Side-chain replacements in a nanobody against ribosomal protein bL17

The target is large ribosomal subunit protein bL17 from the Patescibacteria group: MKHLQKGRKFGRIRKVRRSLIRSLLNNFIKAEKMVITEAKAKEIRPLIEKMITRAKKNTVSNRRILAKTFVPKQVKKIFEEIAPRYAERHGGYTRIIKLGRRKTGDTSPMAIIEFIK

The starting binder is a nanobody: EVQLVESGGGLVQPGGSLRLSCAASRFTSDDVYFYWVRQAPGKGLEWVSEITYDGSSTKYPDSVKGRFTISRDNAKNTLYLQMNSLRPEDTAVYYCAAAERPKLLGVYFGPLYRGQGTLVTVSS

Predicted starting complex, target first:
């Protein structure tokens, strides 16, 4: 499905974009390191870091906020496994490693995004 | 658990050749792209080759195109990197890496699996 009528196309693009971002975030929490396009790595990194910072306070309110984006298994992982690793760190929980630029029709540069150790 | 083990690194003179191998095991998906990536001293990771799960497509950055050739032997579950006309700037730790085929509108390449690396030094 490439394009639809103007107007509906913008609404579908936003829905597809929100679904894509949510999927990337959940996949990242599951895998903790993944290969994606550099543009999307830069886009999701601040979202990941904001959610990790929030998860340092393990409250019902914060669990409910994260549950709007993350599936229950990943919410549990964030609060019980990931956030405790970074209790003494103030941001900078992730890094982006460029995989270089390659042009073969599809021009999107790739990157690794991962939690730091 | 997925395992990737690189071998074949070493010291070689400029203009020389080396062939790296990567033994891959315990993948849970048939649709795996393989990569060679490298990290020069004091620098970040750089992608140097990609091959599709069936070997039908290979890709290289301009920095190595024409000098490096990626291949795979699916029967032995082994990935190779033939490196020719080596230069001092090719000195790096070389990692074999794997990710799933592109998904989610071509932006997601799966979880990263990466080996421990093999050192290649190009020096007189």
């Amino acid at each position: 499905m490439k394009h639809l009528q103007k107007g509906r196309k913008f609404g579908r693009i936003r829905k597809v974009r929100r679904s894509l971002i949510r999927s990337l975030l959940n996949n990242f929490i599951k895998a903790e390191k993944m290969v994606i396009t550099e543009a999307k790595a830069k886009e999701i990194r601040p979202l990941i870091e904001k959610m990790i910072t929030r998860a340092k306070k393990n409250t019902v309110s914060n669990r409910r906020i994260l549950a709007k984006t993350f599936v229950p298994k990943q919410v549990k992982k964030i609060f019980e496994e990931i956030a405790p690793r970074y209790a003494e760190r103030h941001g900078g929980y992730t890094r982006i490693i460029k995989l270089g630029r390659r042009k073969t029709g599809d021009t999107s540069p790739m990157a690794i995004i991962e939690f730091i150790k | 658990e997925v395992q990737l083990v690189e071998s074949g690194g070493g010291l070689v003179q400029p203009g020389g050749s080396l062939r790296l191998s990567c033994a891959a095991s315990r993948f849970t998906s048939d649709d795996v792209y393989f990569y060679w990536v490298r990290q020069a001293p004091g620098k970040g990771l750089e992608w140097v080759s990609e091959i599709t799960y069936d070997g039908s497509s290979t890709k290289y950055p301009d920095s190595v195109k024409g000098r490096f050739t990626i291949s795979r032997d699916n029967a032995k579950n082994t990935l190779y990197l033939q490196m020719n006309s080596l230069r001092p700037e090719d000195t790096a730790v070389y990692y074999c890496a794997a990710a799933e085929r592109p998904k989610l509108l071509g932006v997601y390449f799966g979880p990263l699996y990466r080996g421990q690396g093999t050192l290649v030094t190009v020096s007189s």

The site spans a helical face of the target, carrying Leu20, Leu24 and Asn27, and strands carrying Lys33 to Thr37 and Ile97 to Gly100, with Arg102 in a nearby loop. The binder's CDR3 pairs with the backbone of target Lys33 and Val35, while its framework residues Leu45 and Trp47 cover target Ile97 and Leu99. Numbering is sequential along each chain rather than by an antibody scheme. All structures and effects on binding are computed, not measured.

Should Y35E+L112I be adopted, the target is predicted to be held more weakly. Binder Tyr35, in CDR1, starts without a steady contact, whereas binder Leu112 makes a backbone hydrogen bond to target Lys33 and rests against target Lys33, Met34, Val35 and Ile112. The variant cannot be placed reliably, so either the new charge or the differently branched side chain could be responsible. The starting design stays.

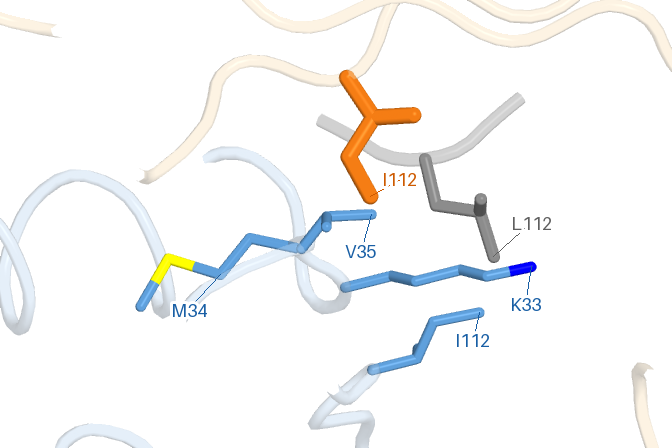
L112I beside target Lys33, Met34, Val35 and Ile112, with the old side chain gray, the new one orange and target residues blue. Dashes in these pictures mark polar contacts in a single prediction; some don't hold up in repeat predictions, and the text doesn't count them.

For the F109M+P111W variant, the modelled interface binds worse. In the starting CDR3, Phe109 hydrogen-bonds through its backbone to target Val35 and touches target Val35, Ile36 and Met110, while binder Pro111 meets target Ala31. Losing a flat ring and exchanging a rigid proline for bulky tryptophan may disturb this stretch, but the variant's placement is too uncertain to tell. Neither replacement is kept.

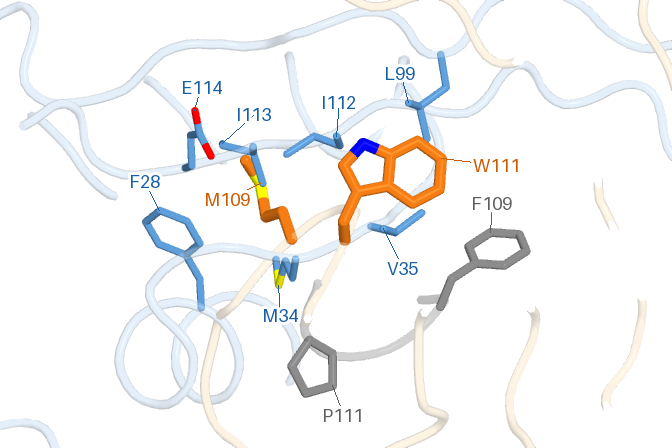
F109M+P111W laid onto the earlier design's pose, near target Phe28, Met34, Val35 and Ile112.

Should P102V+V107Y be made, recognition of the target is expected to improve greatly. Binder Tyr107 keeps valine's contacts with target Leu20, Leu24, Thr37 and Lys40, adds target Ile36, and hydrogen-bonds to target Thr37. Nearby, binder Phe109 takes over target Leu24 and Asn27 from binder Tyr108. Binder position 102 has no lasting contact before or after, and this pair alone cannot show which replacement matters. The variant becomes the best design so far.

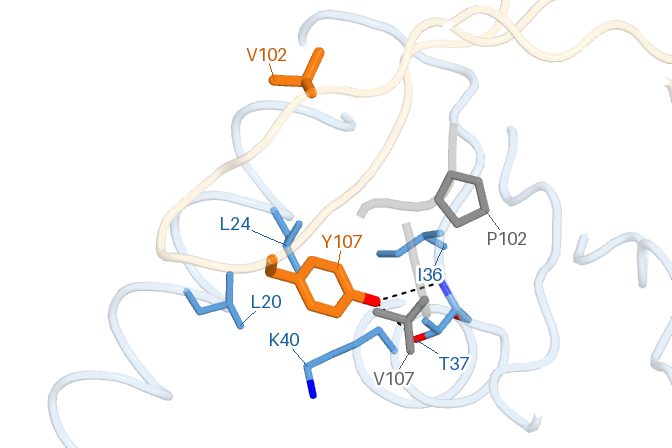
P102V+V107Y with the old binder laid onto the new pose, beside target Leu20, Leu24, Ile36, Thr37 and Lys40.

Taken alone, Y107V is predicted to bind the target more tightly than the best design so far. The restored valine touches target Leu20 and Lys40 and gives up tyrosine's hydrogen bonds, so the contacts do not explain the gain. This variant is carried forward, and because it differs from the start only by P102V, that replacement earns the credit for the advance over the start. Removing the proline may let CDR3 take a more suitable shape.

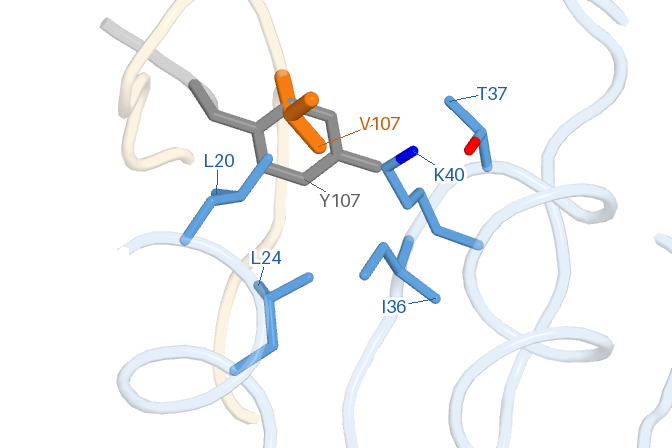
Y107V among target Leu20, Leu24, Ile36, Thr37 and Lys40.

With V107I, the target is expected to be held about equally tightly. Isoleucine stays against target Leu20 but loses target Lys40. Its extra carbon seems to offer nothing here, and the binder keeps Val107.

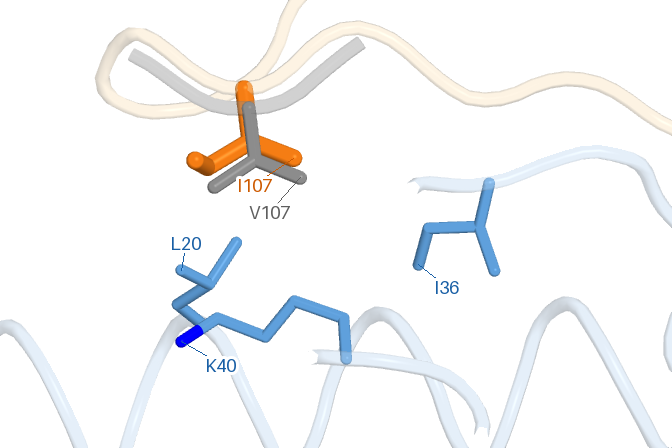
V107I beside target Leu20, Ile36 and Lys40.

For Y33L+L104I, the computed interface binds far worse. Binder Tyr33, in CDR1, lies against target Arg102 and hydrogen-bonds to it, whereas leucine only grazes it. In CDR3, Leu104 sits on target Leu20, but isoleucine makes just glancing contact with target Leu20 and Ser23. Both positions loosen together, so the blame cannot be divided, and both replacements are dropped.

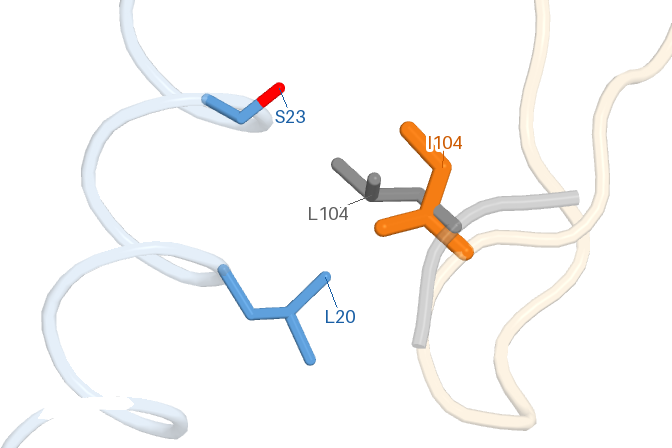
L104I beside target Leu20 and Ser23.

Should L105F be made, predicted recognition continues essentially unaltered. Binder Leu105 already covers Val16 and Leu20 on the target helix. Phenylalanine keeps both and adds target Ser19, while binder Phe109 gains target Met34. Touching more residues does not necessarily make a better design, and the binder retains Leu105.

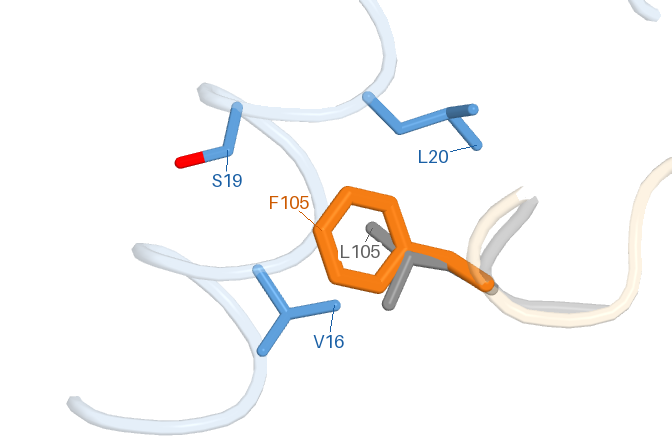
L105F beside target Val16, Ser19 and Leu20.

The Y108M+F109L variant is predicted to bind much less tightly than the best design so far. Binder Tyr108 only skims the target beforehand, whereas binder Phe109 is seated against target Leu24, Asn27 and Ile36. That makes the loss of the phenylalanine ring the likelier cause, although the replacements come together and the variant has no dependable pose. It is set aside.

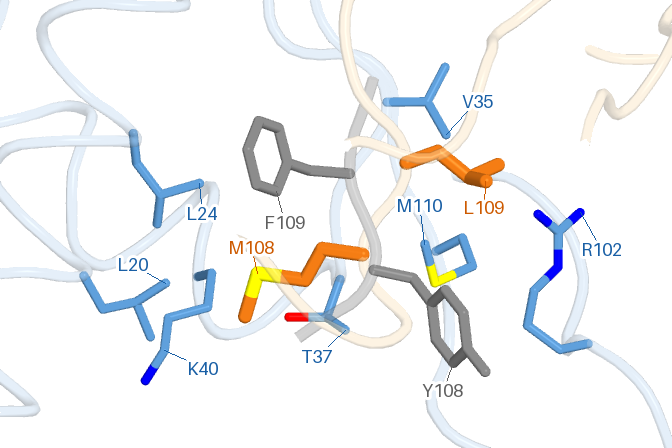
Y108M+F109L with target residues including Leu24, Val35, Thr37 and Met110.

Should Y33F+L112M be adopted, the modelled hold on the target is far weaker. Y33F removes the hydroxyl from the ring that engages target Arg102. L112M puts a more flexible side chain where the binder pairs with target Lys33 and covers target Met34, Val35 and Ile112. No trustworthy arrangement emerges to show the new contacts, and neither replacement is kept.

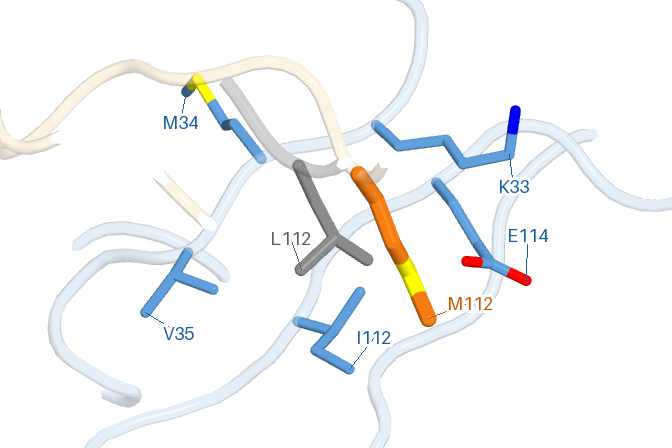
L112M laid onto the earlier design's pose, beside target Lys33, Met34, Val35, Ile112 and Glu114.

For Y33F+L105I, the interface is predicted to bind worse. Binder Phe33 still leans on target Arg102 but lacks the hydrogen bond, while binder Ile105 keeps leucine's contacts with target Val16 and Leu20. The missing hydroxyl is a plausible cause, though it is not tested alone. Since Y33F permits a defined pose here, L112M may have contributed to the previous variant's larger loss. The best design so far stands.

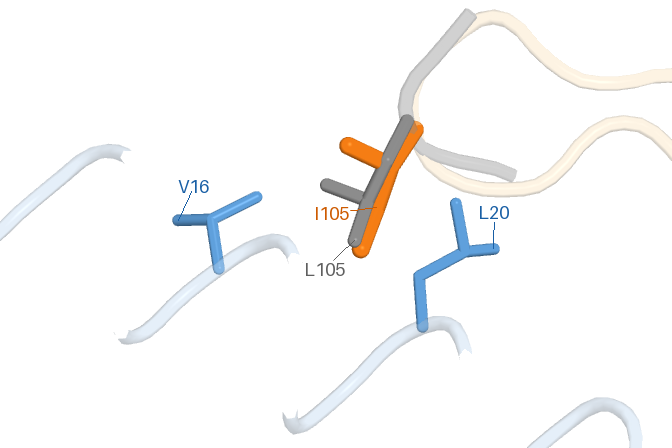
L105I beside target Val16 and Leu20.

Should Y35L be made, recognition is expected to deteriorate sharply. In the best design so far, binder Tyr35 lies on target Val35 and Leu99 and hydrogen-bonds to target Arg102. Leucine hardly reaches target Leu99 and loses the rest. It appears too short to fill the ring's place, and a new contact between binder Tyr33 and target Val35 does not compensate. Tyrosine stays.

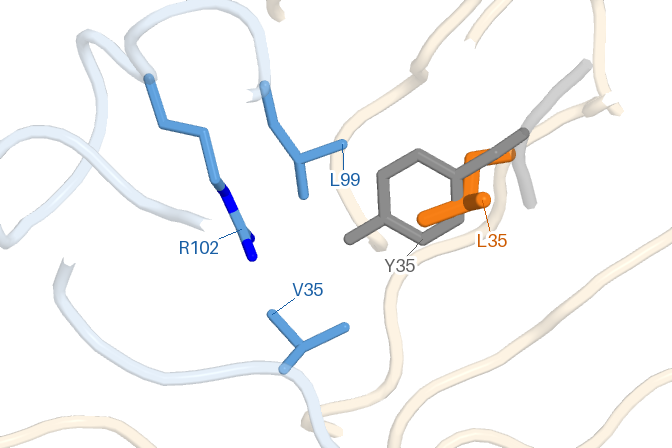
Y35L beside target Val35, Leu99 and Arg102.

On its own, R101M is predicted to bind the target more tightly than the best design so far. Binder Arg101, in CDR3, holds a positive charge close to target Arg102. Methionine is also long, but it is neutral and settles against target Val35. Relief of repulsion and added hydrophobic contact probably both help, and R101M is carried forward.

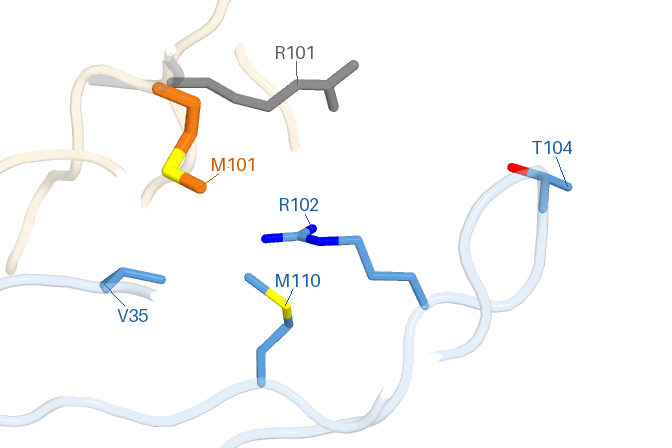
R101M among target Val35, Arg102, Thr104 and Met110.

With L104G, the target is expected to be held far more weakly. Binder Leu104 rests on target Leu20, which glycine, lacking a side chain, scarcely meets. This single replacement suggests that hydrophobic cover of the helix matters, though glycine may also make the loop too mobile. Leucine is retained.

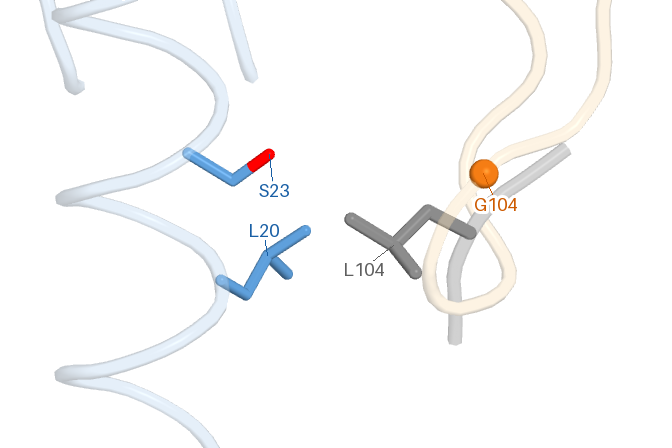
L104G beside target Leu20 and Ser23.

For Y35I, the modelled interface binds worse. Isoleucine keeps target Leu99 but loses target Val35. Binder Tyr33 picks up both, along with a hydrogen bond to the backbone of target Gly100, while binder Lys59 loses its bond to the backbone of target Arg101. As with leucine, a smaller aliphatic side chain seems unable to stand in for the ring, so the binder keeps Tyr35.

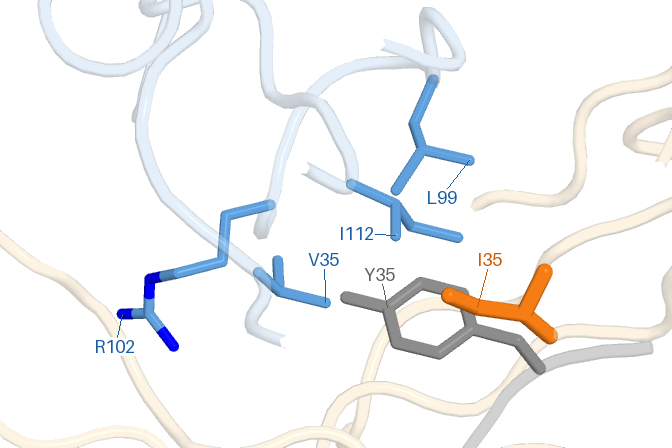
Y35I among target Val35, Leu99, Arg102 and Ile112.

Should F109Y+P111L be made, recognition is predicted to deteriorate. Binder Tyr109 preserves contact with target Leu24, Met34 and Ile36 and now hydrogen-bonds to target Asn27. Binder Leu111 lies against target Asn27 and Ala31, where proline only brushed the surface. These contacts do not account for the loss, which might reflect the cost of burying a hydroxyl or giving up proline's rigidity. Neither replacement is kept.

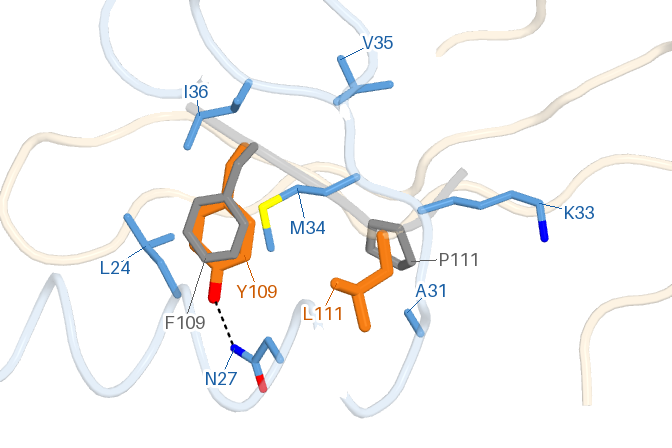
F109Y+P111L with target residues including Leu24, Asn27, Ala31, Met34 and Ile36.

The best design overall carries R101M+P102V and is predicted to bind far better than the start, with a confidently modelled interface: EVQLVESGGGLVQPGGSLRLSCAASRFTSDDVYFYWVRQAPGKGLEWVSEITYDGSSTKYPDSVKGRFTISRDNAKNTLYLQMNSLRPEDTAVYYCAAAEMVKLLGVYFGPLYRGQGTLVTVSS

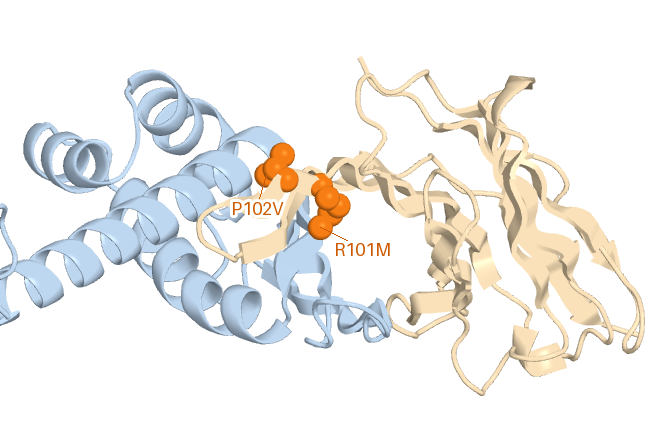
The whole final complex, with the target pale blue, the binder pale orange and the side chains from R101M+P102V as orange spheres.

The predictions favor a binder whose CDR3 pairs with the target strand and covers the neighboring helix with hydrophobic side chains. Binder Gly110 and Leu112 supply backbone hydrogen bonds to target Val35 and Lys33. Binder Leu104, Leu105 and Val107 gather around target Leu20, and binder Phe109 sits against target Leu24 and Ile36. The binder tolerates phenylalanine at 105 and isoleucine at 107. It does better with neutral methionine than arginine at 101, and with valine than proline at 102, although that residue makes no steady contact. Outside CDR3, binder Tyr35 bridges target Val35 and Leu99, while binder Leu45 and Trp47, never varied, cover the strand around target Ile97 and Leu99.

The predictions disfavor a positive charge at binder position 101 near target Arg102, a smaller aliphatic residue at binder 35, glycine at binder 104 and tyrosine in place of binder Val107. They also favor leaving binder Tyr33, Tyr108, Phe109, Pro111 and Leu112 as they are, though that evidence comes only from paired replacements.